Redesigning a minibinder for a GreA/GreB domain

A proline on one of the target's loops sits at the heart of this site, touched by four side chains of the starting binder. Beyond it lie hydrophobic strand residues and an acidic patch. The target is a Paenibacillus protein containing a transcription elongation factor GreA/GreB C-terminal domain, and the binder is a helical minibinder of 88 residues.

Target sequence: MNPSFGRGARTQLINQLLYFDEQSSAFLDDFCPQQGKERVNLEKFIEQYTAVLERLLAQDEVQFMQSLYSKVLIGSSVKVKYDDDGLEETFTIVFPTLTAPDKNYVSFLSPMGRQLLLATSGAVLTIEIPAGSFTVTIEEVKYACSGEFTKTG

Starting binder: DEEEREERRRLVRRILRRAYIDFFFTGYPDENGELSEEGRKIFRKNRDYILEEFLDGFQELLEIGPEVVSRRNLEVFFEALEMLLRIR

A model of the two together, with the target as the first chain:
């Protein structure tokens, strides 16, 4: 395990935590400005995510590195296997400004990204989308260092 | 035969799945299917790619044909396409 990689990943996740602590309201003003149930749900979702980050960042380096290979975070690469047809795809979970559908970079706010976030490698999930649902198995998780945010106005 | 039909049904499900994943890659719509201005900016940046993927999916459904592609399959795909086209 490369120690420089671990420090880089830890720094990104610390920056995510600080960003959400300081800017979560402004972030939601940009991406979910309407007051209502959905905004409240996203606030709670972000709080859940930051609580997990705090626990991960409190771990020693060995445990922290293990967590990067087991838990889906903003910045993780996630290989899933669709149980229906056995196909595999890899998604990278990113902040909304870094989405790139041609590269399978999905926002953590998207239905796919939101449902993968915080899942554990080996988990079987039922993913819901507007047209229905499908079952995936999380085959592999790794931190792809794609967890930076972009300050846009 | 039945094995060939089931394989084509899997292809239909794959096409529908990809269409919805592509639609929701760019942002998160609210309860009414509306994106924020920031979400619209991200969608517009990726619009041509997403629309091209949807059109390719539609072409594939037409080629598979009505003996496998059910009316419900088309309604689901059309609903997603309508939502996509409403986003400006």
């Amino acid at each position: 395990m490369n120690p420089s990689f671990g420090r880089g990943a830890r720094t990104q996740l610390i920056n995510q935590l600080l960003y959400f602590d300081e800017q979560s309201s402004a972030f939601l003003d940009d991406f979910c400005p309407q007051q209502g149930k959905e905004r409240v749900n996203l606030e709670k979702f972000i709080e859940q995510y930051t609580a997990v980050l705090e626990r991960l960042l409190a771990q020693d380096e060995v445990q922290f590195m293990q967590s990067l290979y087991s838990k889906v975070l903003i910045g993780s690469s996630v290989k899933v296997k669709y149980d229906d047809d056995g196909l595999e795809e890899t998604f990278t979970i990113v902040f909304p400004t870094l989405t790139a559908p041609d590269k399978n970079y999905v926002s953590f706010l998207s239905p796919m990204g939101r449902q993968l976030l915080l899942a554990t490698s080996g988990a079987v999930l039922t993913i819901e989308i507007p047209a229905g649902s499908f079952t995936v198995t999380i085959e592999e998780v790794k931190y792809a260092c794609s967890g930076e945010f972009t300050k846009t106005g | 035969d039945e094995e060939e039909r089931e394989e084509r049904r899997r292809l239909v499900r794959r096409i529908l799945r990809r269409a919805y994943i592509d639609f929701f890659f760019t942002g998160y719509p609210d309860e009414n299917g509306e994106l924020s201005e920031e979400g619209r900016k991200i969608f517009r940046k990726n619009r041509d790619y997403i629309l091209e993927e949807f059109l390719d999916g539609f072409q594939e459904l037409l080629e598979i044909g009505p003996e496998v592609v059910s009316r419900r399959n088309l309604e689901v795909f059309f609903e997603a396409l309508e939502m996509l086209l409403r986003i400006r």

Every structure and binding verdict here comes from computation rather than experiment. Each step makes one or two replacements in the working design, the best so far, and is judged against it.

Step 1. R18Y and T26K are made together. Binder R18, in helix 1, forms a salt bridge with target E89 and a hydrogen bond with N104, while loop residue T26 grazes target T99 and P101. The modelled interaction gets weaker, and the pair is dropped. Neither new side chain finds a lasting partner, and the binder shifts, losing R14's salt bridge to target D85 and the contacts of I21 and F25 with target F91. That shift may explain the loss, though either replacement could cause it.

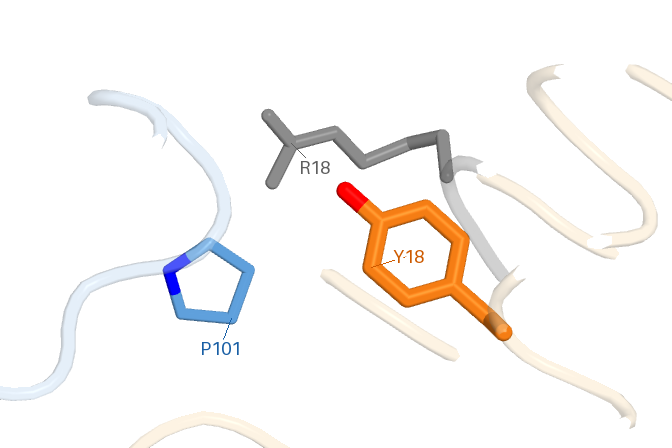
R18Y near target P101, with the old binder overlaid on the new pose (old side chain gray, new orange, target residues blue). Here and below, any dashes link polar atoms that lie close in one sampled model; the text goes by what most predictions agree on, which may be fewer bonds.

Step 2. K41H in helix 2 and V76E in helix 3 change residues with no stable target contact. The variant is predicted to bind worse and is set aside. Binder E76 brushes target A131, F25 trades target F91 for T99, and S36 leaves target P33. The cost may lie in these indirect changes.

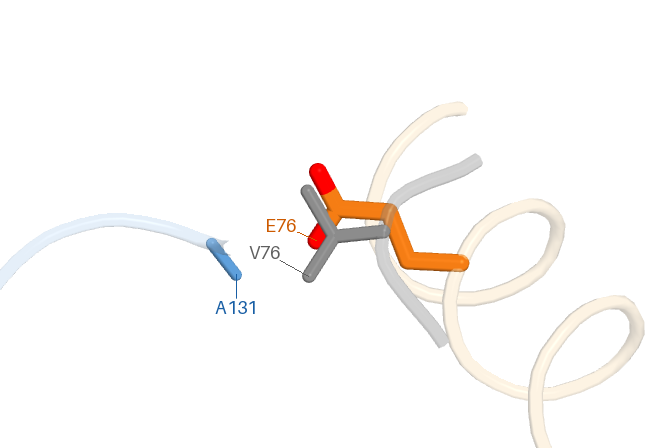
V76E beside target A131.

Step 3. Y20F removes a hydroxyl from a helix 1 ring resting on target I129 and P130. F25S removes a loop ring touching target F91, P101, N104 and V106. Together they are predicted to improve binding, and both enter the working design. Binder F20 now lies against target A131, S25 makes a backbone-to-backbone hydrogen bond with target S107, and R10 reaches target D84. A small residue plausibly lets the loop approach the target strand, although F20 may share the credit.

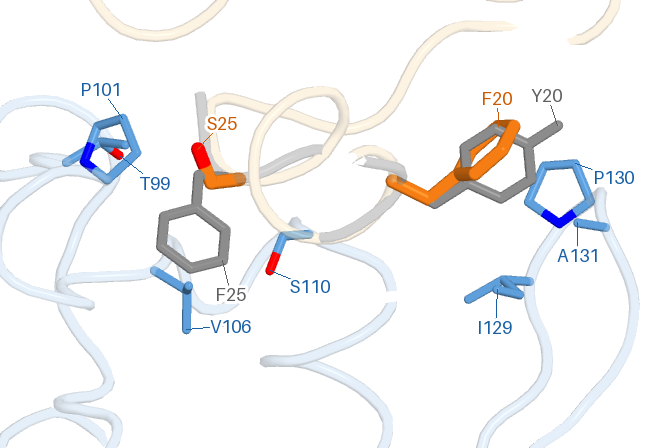
F25S and Y20F among target T99, P101, V106, S110, I129, P130 and A131.

Step 4. R14N shortens a helix 1 arginine that pairs with target D85 and leans on L87. G27Y adds a ring where the loop skims target L109, S110 and P111. This variant is far inferior by the score and is discarded. It has no reliable pose from which to read contacts, but lost charge pairing and a crowded loop are both plausible causes.

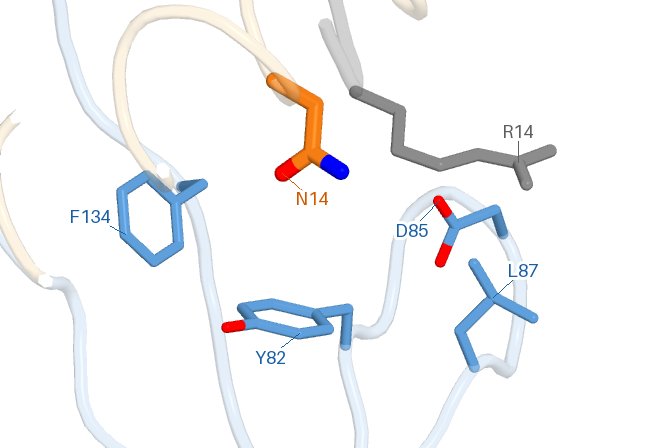
R14N overlaid on the earlier pose, with target Y82, D85, L87 and F134.

Step 5. R14M and R17Y replace two helix 1 arginines that form salt bridges with target D85. R14 also touches target L87, and R17 target Y82 and F134. Predicted binding is worse, so the arginines stay. Binder M14 rests on target Y82 and D85, while Y17 meets target I129 and F134 and hydrogen-bonds to the S133 backbone. These contacts apparently cannot make up for positive charge beside the acidic loop.

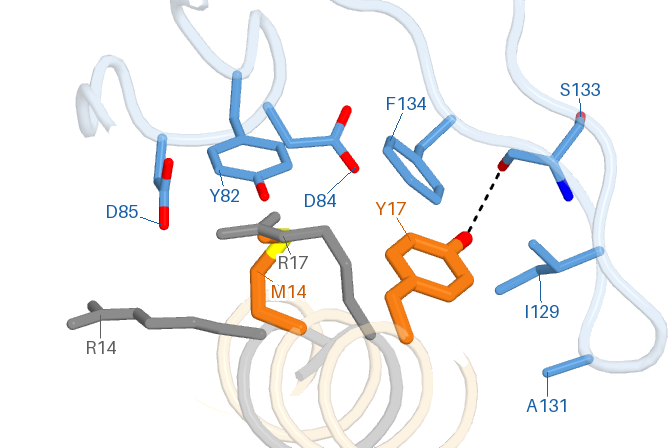
R17Y and R14M with target Y82, D84, D85, I129, A131, S133 and F134.

Step 6. E37P changes a helix 2 residue with no persistent target partner. The modelled interaction is essentially unchanged, and E37 stays. Proline makes no lasting contact either, and is probably tolerated because it sits near the start of the helix.

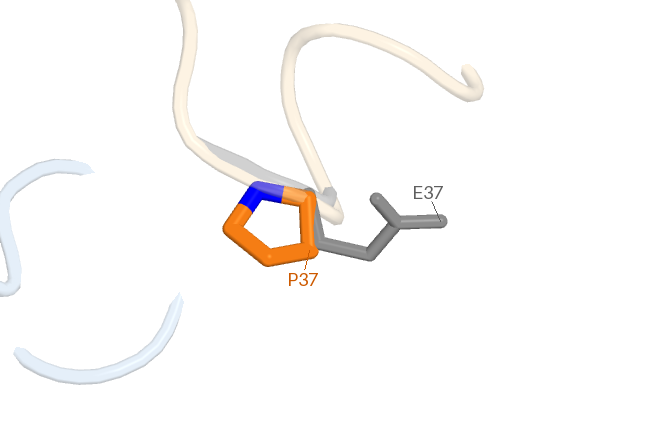
E37P, with no target residue close enough to show.

Step 7. R10E reverses a helix 1 charge lying against target D84 and D85. The variant is about level by the score and is not adopted. Binder E10 only grazes those aspartates, and Y28 loses contact with target E38. R10 forms no salt bridge, which may explain the tolerance.

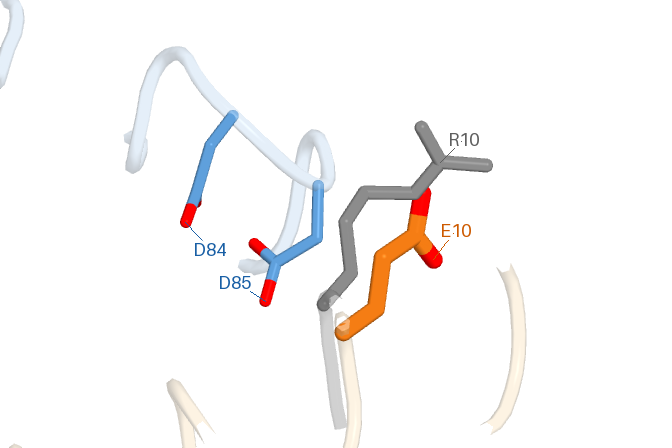
R10E beside target D84 and D85.

Step 8. R18E and E31R reverse two charges. Binder R18 bonds with target E89 and N104, while loop residue E31 lightly touches target G36, K37 and E38. The pair is predicted to impair binding severely and is rejected. No dependable pose emerges. Repulsion between binder E18 and target E89 is a reasonable guess, but E31R may contribute.

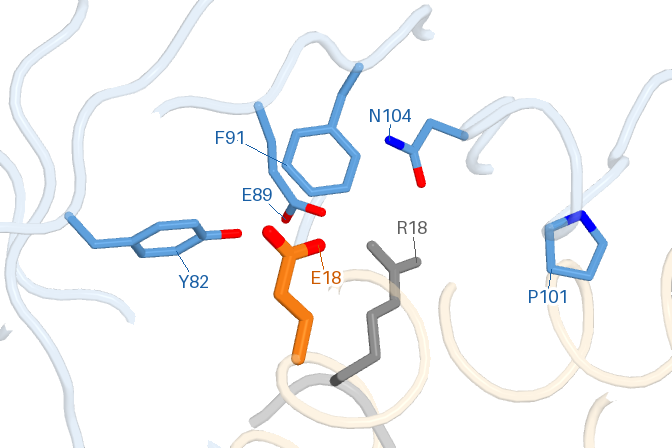
R18E overlaid on the earlier pose, with target Y82, E89, F91, P101 and N104.

Step 9. V12A in helix 1 and E52R in helix 2 alter residues that make no sustained contact with the target. The modelled interaction gets stronger, and both are carried forward. Neither new residue engages the target, and binder I42 loses a contact with target T99, so the contacts do not explain the gain.

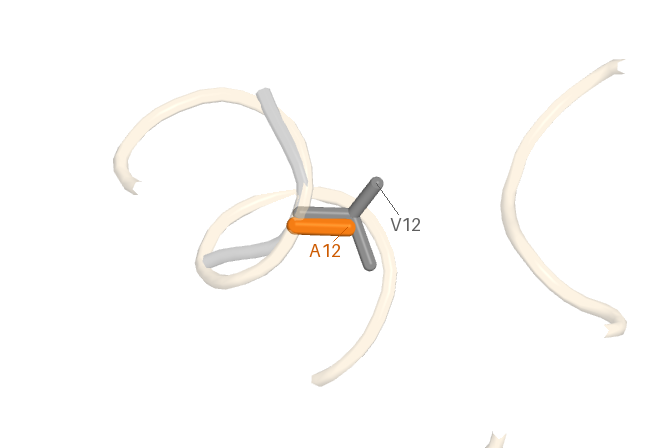
V12A, with no target residue close enough to show.

Step 10. R18L and D22S change helix 1, where R18 bonds with target E89 and N104 and D22 rests on target P101. Predicted binding holds about steady, and the working design stays as it is. Binder L18 and S22 only brush target E89 and P101, respectively. The salt bridge thus looks dispensable, suggesting that steps 1 and 8 suffer from the particular residues introduced.

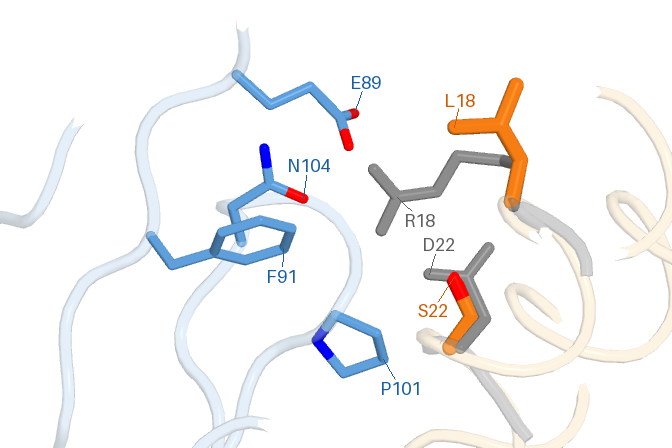
R18L and D22S with target E89, F91, P101 and N104.

Step 11. E38G removes a helix 2 side chain that presses against target D30 and F31, placing two negative charges close together. The result is superior by the score and becomes the working design. Binder G38 forms a backbone-to-backbone hydrogen bond with target D30, while S36 loses its bond to that residue and I42 leaves target F31. Relief of repulsion and a closer backbone approach probably outweigh those losses.

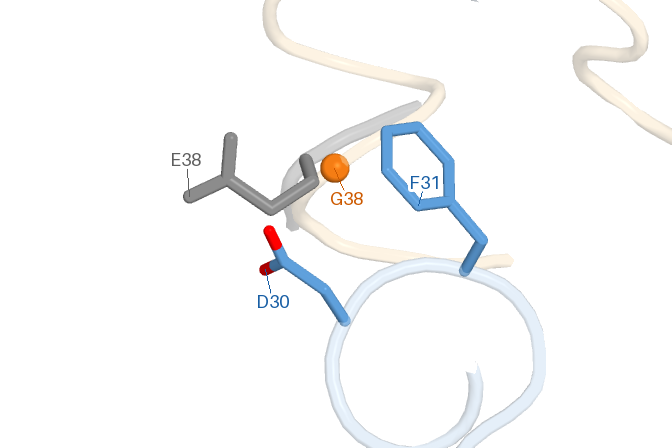
E38G beside target D30 and F31.

Step 12. Y49F takes the hydroxyl off a helix 2 ring lying against target P101 and D102. This is predicted to impair binding, so tyrosine remains. Binder F49 keeps both contacts, Y28 gains target P111, and S36 regains its bond to target D30. The contacts give no clear cause, though a hydroxyl may suit the polar surroundings of target D102.

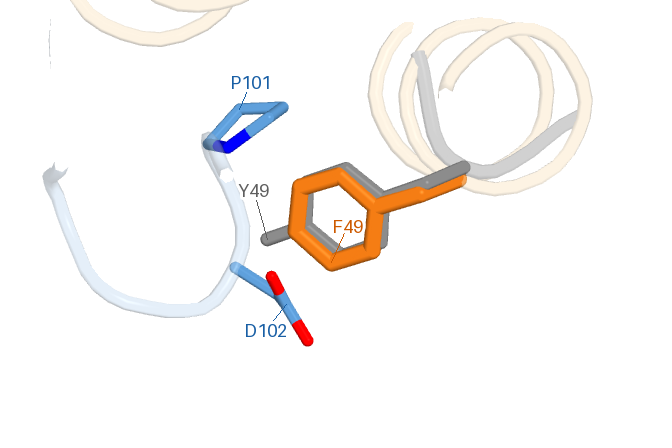
Y49F beside target P101 and D102.

Step 13. F24L replaces a helix 1 ring that touches target P111 and P130. The modelled interaction weakens, and F24 is retained. Leucine reaches both prolines, and binder F20 and V76 also gain contact with target P130. Aromatic faces often stack well against proline, which a branched side chain may fail to match.

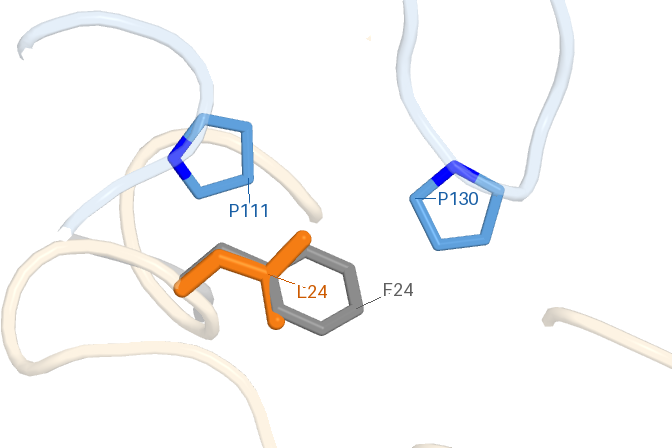
F24L with target P111 and P130.

Step 14. S25L and D30E alter the binder loop, where S25 bonds to the backbone of target S107 and binder D30 sits near the like-charged target E38. The variant is predicted to bind far worse and is dropped. Binder L25 touches target T99 and P101 but lacks the backbone bond, and E30 meets target P33 and Q34. Although R17 gains a salt bridge to target D84, T26 loses target T99 and I50 loses target P101. Bulk at position 25 may push the loop off the strand, consistent with step 3, but D30E could also matter.

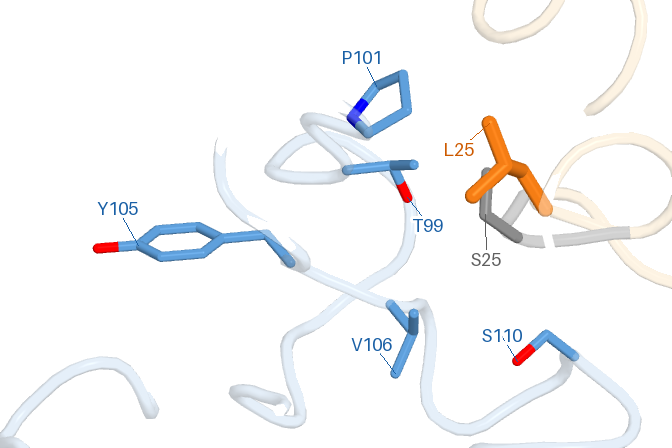
S25L among target T99, P101, Y105, V106 and S110.

Step 15. I50L moves a branch in a helix 2 side chain that rests on target P101. It is inferior by the score, so isoleucine stays. Leucine still touches the proline, but binder S25 loses its backbone bond to target S107. This indirect loss may be the cause.

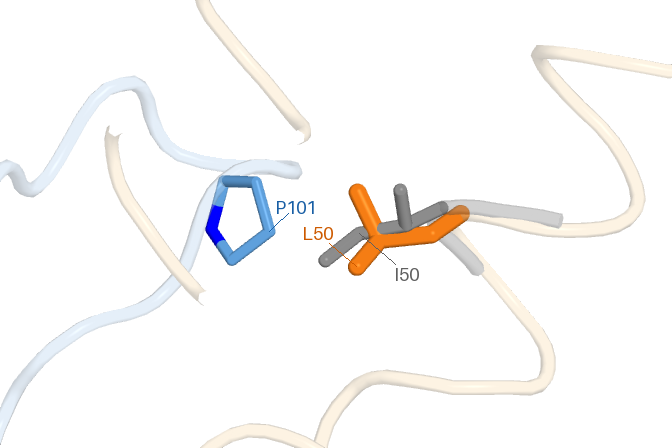
I50L beside target P101.

Step 16. T26V swaps a hydroxyl for a methyl in a loop residue touching target T99. Predicted binding worsens, and threonine is kept. Valine retains that contact and adds a backbone hydrogen bond to target S107, while binder S36 and K45 bond to the backbones of target D30 and T97. These gains leave the decline unexplained.

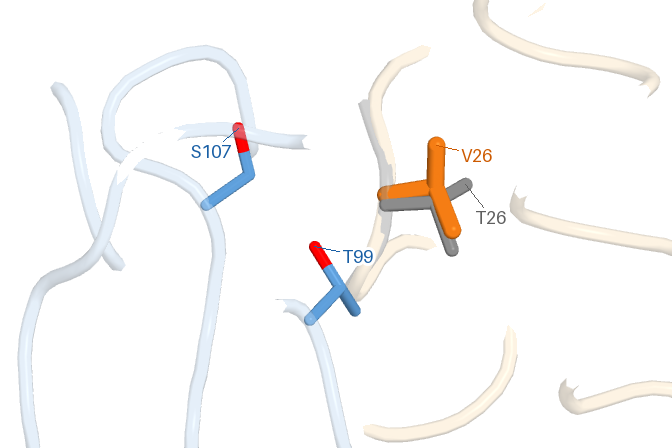
T26V with target T99 and S107.

The best design comes from step 11 and carries V12A, Y20F, F25S, E38G and E52R. It has a confidently modelled interface and is predicted to bind far better than the start.

Final binder: DEEEREERRRLARRILRRAFIDFFSTGYPDENGELSEGGRKIFRKNRDYILREFLDGFQELLEIGPEVVSRRNLEVFFEALEMLLRIR

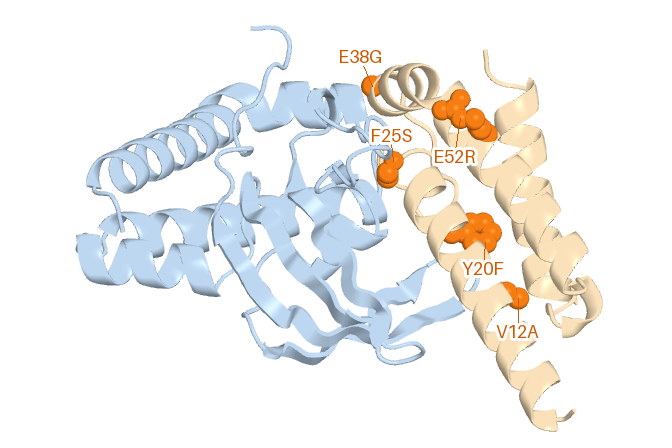
The final complex, with the target pale blue, the binder pale orange and the changed side chains as orange spheres.

The predictions favor a binder whose first helix offers arginines at 13, 14 and 17 to target D84 and D85, and hydrophobic side chains at 20, 21 and 24 to the neighbouring surface, particularly an aromatic ring at 24 against target P111 and P130. Binder arginines 10 and 18 appear less necessary. Around target P101, tyrosine at binder position 49 and isoleucine at 50 are preferred even to close relatives, as is threonine at 26 beside target T99.

Small residues at binder positions 25 and 38 appear to allow backbone hydrogen bonds with target S107 and D30. The predictions argue against an acidic side chain facing target D30 and, on the less certain evidence of paired replacements, against bulk at 25, loss of the arginines at 14 and 17, and glutamate or tyrosine at 18.